Biochemist: What is the starting design, and how does it sit on its target?

The target, a kinesin light chain sequence from Petrosaviidae: MSKDPKDQSVLMLHLAVTLYHLRQDEEAEKLALEVVQVREESFGKKSLPVGEALDCLVSIQTRLEREDSGILANLKRILSIQEELGCRNEEILTTLKKLLFYVNKMGLKDEKPALQRRLHYLKTRLKQRIPV

The starting antibody Fv: VH: QVQLQQSDAELVKPGASVKISCKASGYTSTNNDIHWAKQKPEQGLEWIGYIDLDDGDTKYNEKFKGKATLTADKSSSTAYMQLNSLTSEDSAVYFCKRFEDDHWGQGTTLTVSS VL: DIQMTQSPASLSVSVGETVTITCRASENIFNQVAWYQQKQGKSPQLLVYAARYLIDGVPSRFSGSGSGTQYSLKINSLQSEDFGSYYCQHEYRYPYTFGGGTRLEIK

Structural biologist: It lies mainly against the target's helical stretch from Asp110 to Arg125, held mostly by its light chain. Every structure and outcome here is a computed prediction, not an experimental measurement. I mark antibody residues HC or LC, numbered sequentially along each chain; unmarked residues are the target's.

Biochemist: The first step is LC Y49Q, in the framework. What happens?

Structural biologist: The calculation strongly favors it, and it becomes the parent sequence. The tyrosine lay against Arg117, Arg118 and Tyr121. Glutamine stays on Arg117 and hydrogen-bonds to the Arg118 backbone, while LC Tyr53 gains Arg118 and Tyr121. Some heavy-chain contacts go, but the slimmer side chain may let CDR-L2 settle better.

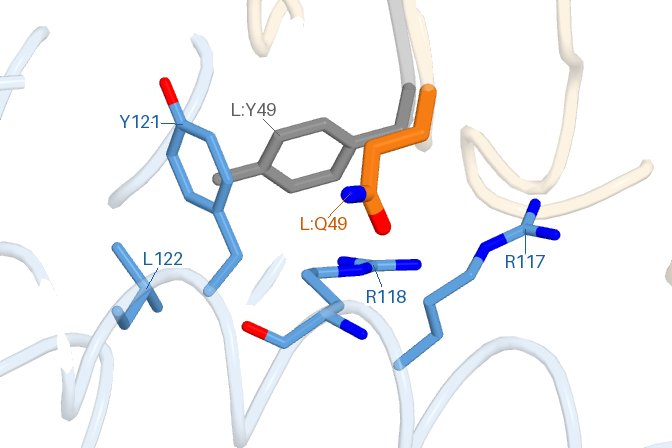
LC Y49Q beside Arg117, Arg118 and Tyr121, with the old side chain gray, the new one orange and target residues blue. In every panel, a dashed line is a polar contact in that particular model; the text counts only contacts that most of the models share.

Biochemist: What about HC F99Y with LC Q49S and Y53H?

Structural biologist: That set is heavily disfavored. In CDR-H3, HC Tyr99 loses phenylalanine's Ala114 contact and backbone hydrogen bond to Arg117. LC Ser49 only grazes Arg117. LC His53 hydrogen-bonds to Arg118 but gives up Glu83, Tyr121 and Leu122. Any of these losses could matter.

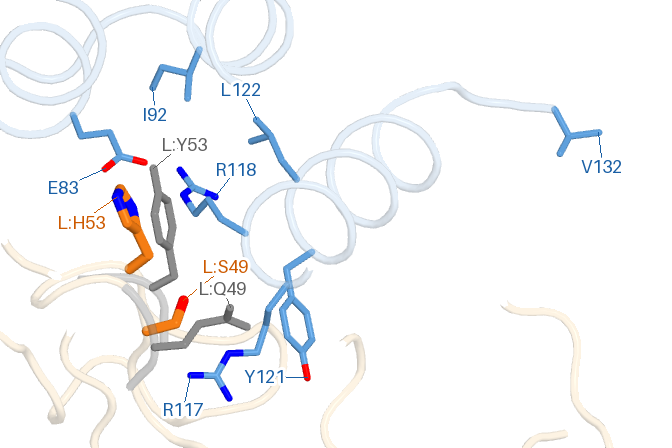
LC Y53H and Q49S with Glu83, Arg117, Arg118, Tyr121 and Leu122.

Biochemist: And LC F30L, in CDR-L1?

Structural biologist: It is disfavored. Leucine keeps phenylalanine's contact with Lys76, adding Leu79 and a backbone hydrogen bond to Arg118. However, LC Tyr53 loses packing against Glu83 and Arg118, so the cost may lie elsewhere in the interface.

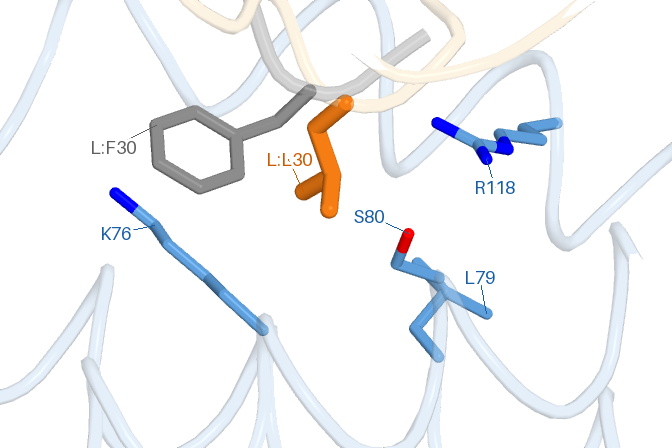
LC F30L near Lys76, Leu79 and Arg118.

Biochemist: How does HC F99E fare with LC R52H and E91M?

Structural biologist: The calculation strongly disfavors them and finds no reliable binding arrangement. In the parent sequence, HC Phe99 covers Pro113, Ala114 and Arg117, LC Arg52 touches Glu83, and LC Glu91 forms a salt bridge with Arg117. I cannot separate their effects.

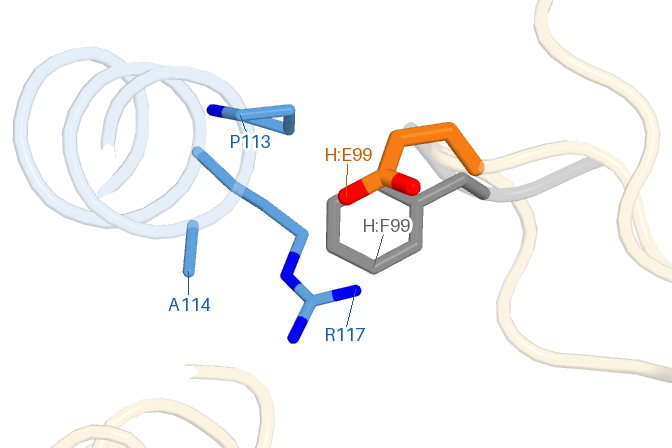
HC F99E, overlaid on the earlier design's pose, with Pro113, Ala114 and Arg117.

Biochemist: Suppose CDR-L3 takes LC Y92M, Y94R and Y96R?

Structural biologist: They are disfavored by a wide margin. LC Met92 loses tyrosine's hydrogen bond to Lys76 and contact with Glu111. LC Arg94 trades a backbone hydrogen bond to Asp110 for a salt bridge, and LC Arg96 retains the bond to Asp110's backbone. Pairing charges apparently cannot make up for removing these tyrosines together.

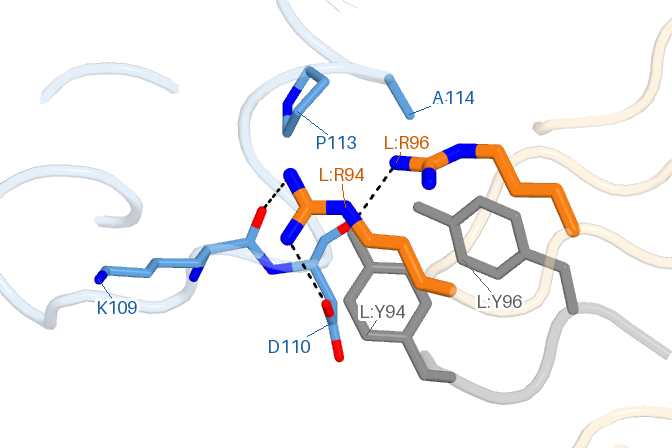
LC Y94R and Y96R around Lys109, Asp110 and Pro113.

Biochemist: What does LC E91S do alone?

Structural biologist: This substitution is strongly disfavored. The salt bridge to Arg117 disappears, serine merely brushes Asp110 and Ala114, and several CDR-L1 contacts go. Glutamate's reach and charge probably anchor the light chain.

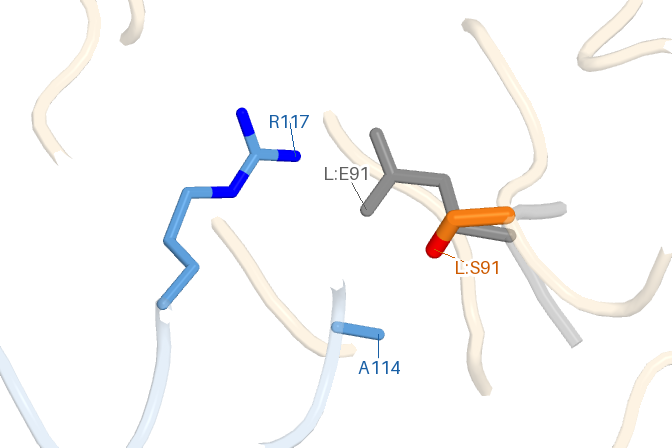
LC E91S beside Ala114 and Arg117.

Biochemist: How about HC T58S with LC Q32E and L54F?

Structural biologist: The calculation favors them, and all three enter the parent sequence. LC Gln32 touched Leu115 and hydrogen-bonded to Arg118; glutamate makes a salt bridge with Arg118 instead. LC Phe54 keeps leucine's backbone bonds to Tyr121 and Arg125, and HC position 58 has no stable contact either way. LC Gln49 also gains a hydrogen bond to Arg117. The new charge pair is a plausible cause, though this step does not isolate it.

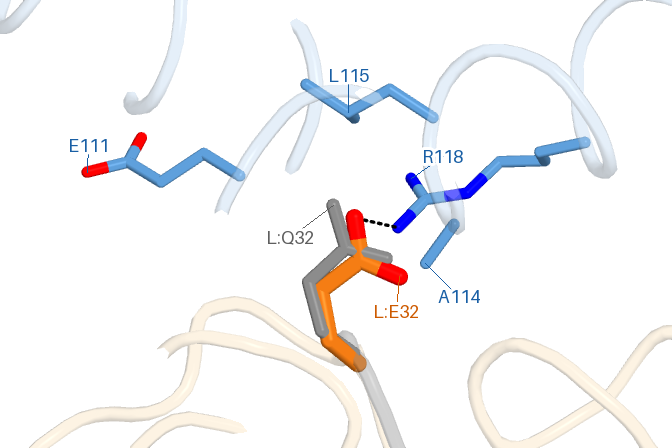
LC Q32E with Ala114, Leu115 and Arg118.

Biochemist: And HC F99Y combined with LC Q49E and Y53K?

Structural biologist: Disfavored, and the antibody shifts. LC Glu49 makes a salt bridge with Arg117, but LC Lys53 keeps only Glu83 of tyrosine's partners, and HC Tyr99 only Pro113. The bridge from LC Glu32 to Arg118 also breaks. Lost packing may outweigh the added charge pairing.

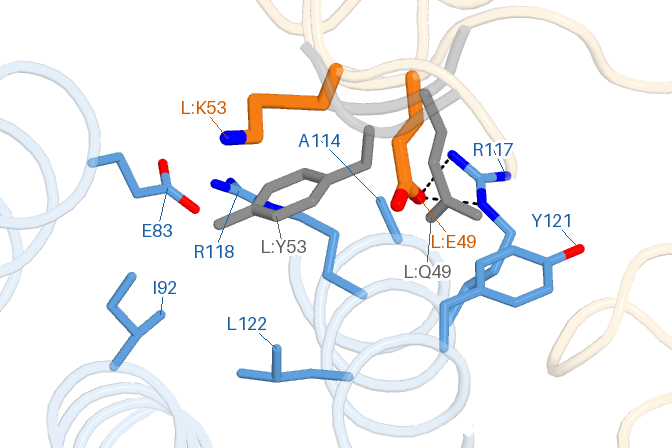
LC Y53K and Q49E among Glu83, Arg117, Arg118 and Tyr121.

Biochemist: What comes of LC F30P?

Structural biologist: The calculation disfavors it sharply. Proline loses Lys76 and scarcely reaches Arg118. The pose moves, and LC Asn31 loses its hydrogen bond to Glu83. Proline's short, rigid ring may both remove packing and reshape the loop.

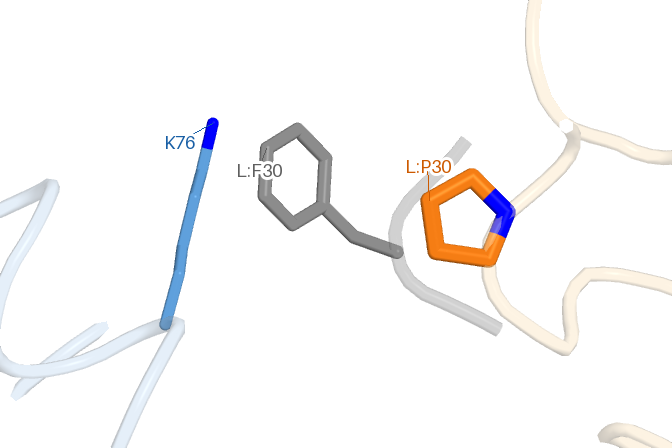
LC F30P near Lys76.

Biochemist: And LC F30W?

Structural biologist: It is favored and joins the parent sequence. Tryptophan extends the contact from Lys76 to Arg77 and Ser80, and LC Tyr94 regains a backbone hydrogen bond to Asp110. A broad ring seems to suit this helix face, where lysine and arginine offer long aliphatic stems.

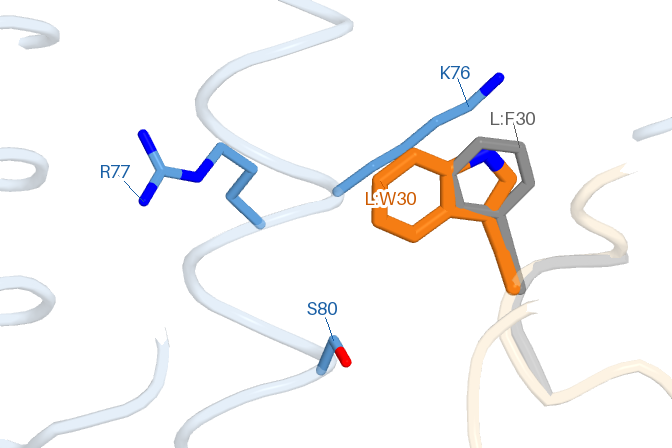
LC F30W against Lys76, Arg77 and Ser80.

Biochemist: What if LC Q49Y restores the original tyrosine?

Structural biologist: The reversal is disfavored. Tyrosine contacts Arg118 and Tyr121, but glutamine's hydrogen bond to Arg117 goes, and LC Tyr53 loses those same two packing partners. This mirrors the first step, suggesting that the two rings compete for one surface.

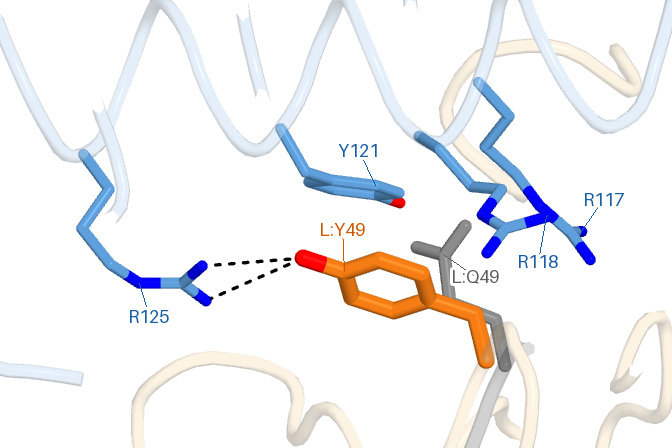
LC Q49Y with Arg117, Arg118 and Tyr121.

Biochemist: Where does HC F99D with LC R52Y and Y94W lead?

Structural biologist: To a strongly disfavored design. HC Asp99 forms a salt bridge with Arg117 but loses the backbone bond to it, along with Pro113 and Ala114. LC Tyr52 adds Glu83 to arginine's Glu84 contact. LC Trp94 adds Lys109 but drops the backbone bond to Asp110. Lost nonpolar packing may contribute, though no substitution can be singled out.

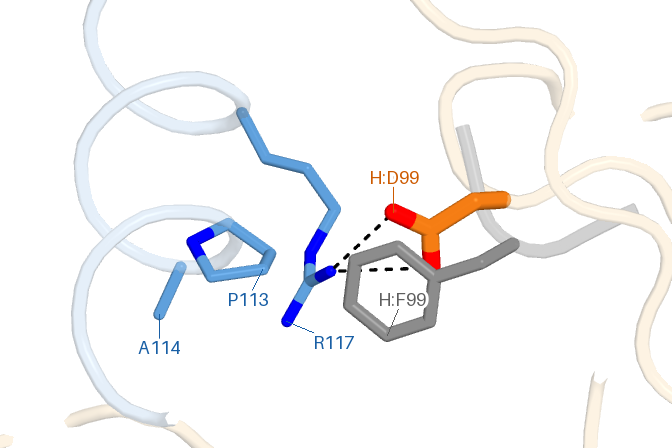
HC F99D beside Pro113, Ala114 and Arg117.

Biochemist: What about LC Y94L by itself?

Structural biologist: The calculation disfavors it. Leucine still touches Asp110, but the backbone hydrogen bond goes, as does the contact between LC Arg93 and Asp110. Arginine and tryptophan also lacked that bond, so tyrosine may position the loop best.

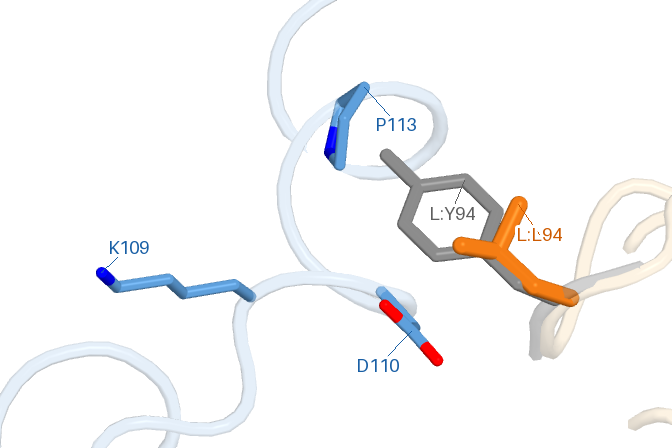
LC Y94L near Lys109, Asp110 and Pro113.

Biochemist: And LC E32I?

Structural biologist: It is heavily disfavored, with no dependable pose predicted. Isoleucine cannot replace the salt bridge to Arg118. Glutamine and glutamate both bonded to that arginine, so the position probably needs a polar partner for it.

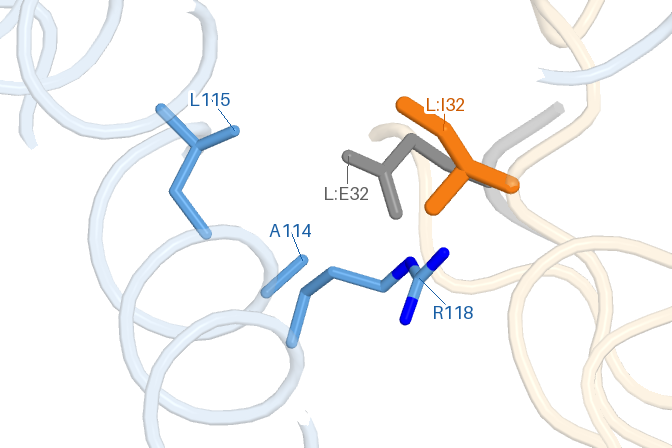
LC E32I with Ala114, Leu115 and Arg118.

Biochemist: Which design is best overall?

Structural biologist: The parent sequence carrying HC T58S and LC F30W, Q32E, Y49Q and L54F. The calculation favors it strongly over the start and models its interface confidently.

Its sequence: VH: QVQLQQSDAELVKPGASVKISCKASGYTSTNNDIHWAKQKPEQGLEWIGYIDLDDGDSKYNEKFKGKATLTADKSSSTAYMQLNSLTSEDSAVYFCKRFEDDHWGQGTTLTVSS VL: DIQMTQSPASLSVSVGETVTITCRASENIWNEVAWYQQKQGKSPQLLVQAARYFIDGVPSRFSGSGSGTQYSLKINSLQSEDFGSYYCQHEYRYPYTFGGGTRLEIK

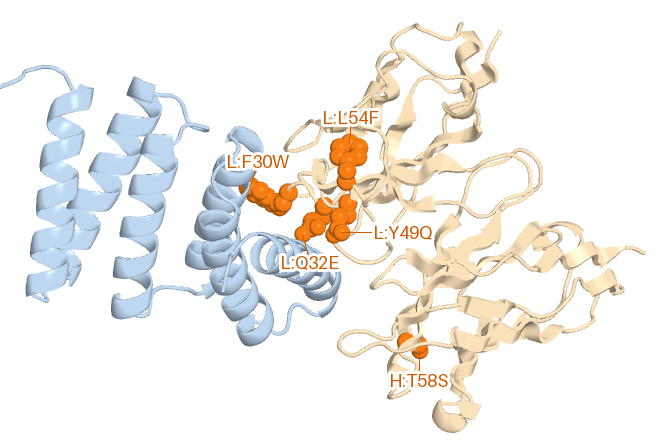
The final complex, with the target pale blue, the antibody pale orange and side chains that differ from the start as orange spheres.

Biochemist: So what does this target want from a binder?

Structural biologist: The predictions favor acidic partners for its central arginines: LC Glu91 for Arg117 and LC Glu32 for Arg118, with LC Gln49 adding a hydrogen bond to Arg117. Around them, they favor aromatics: LC Trp30 along Lys76, Arg77 and Ser80, and LC Tyr94 at Asp110. They also support keeping LC Tyr53 across Glu83, Arg118, Tyr121 and Leu122, and HC Phe99 over Pro113 and Ala114, although those changed only in combinations.

They argue against leucine or proline at LC 30, tyrosine at LC 49, and removing either glutamate. Nor is every salt bridge worth having: each variant that gained one by replacing an aromatic, alongside other substitutions, is disfavored.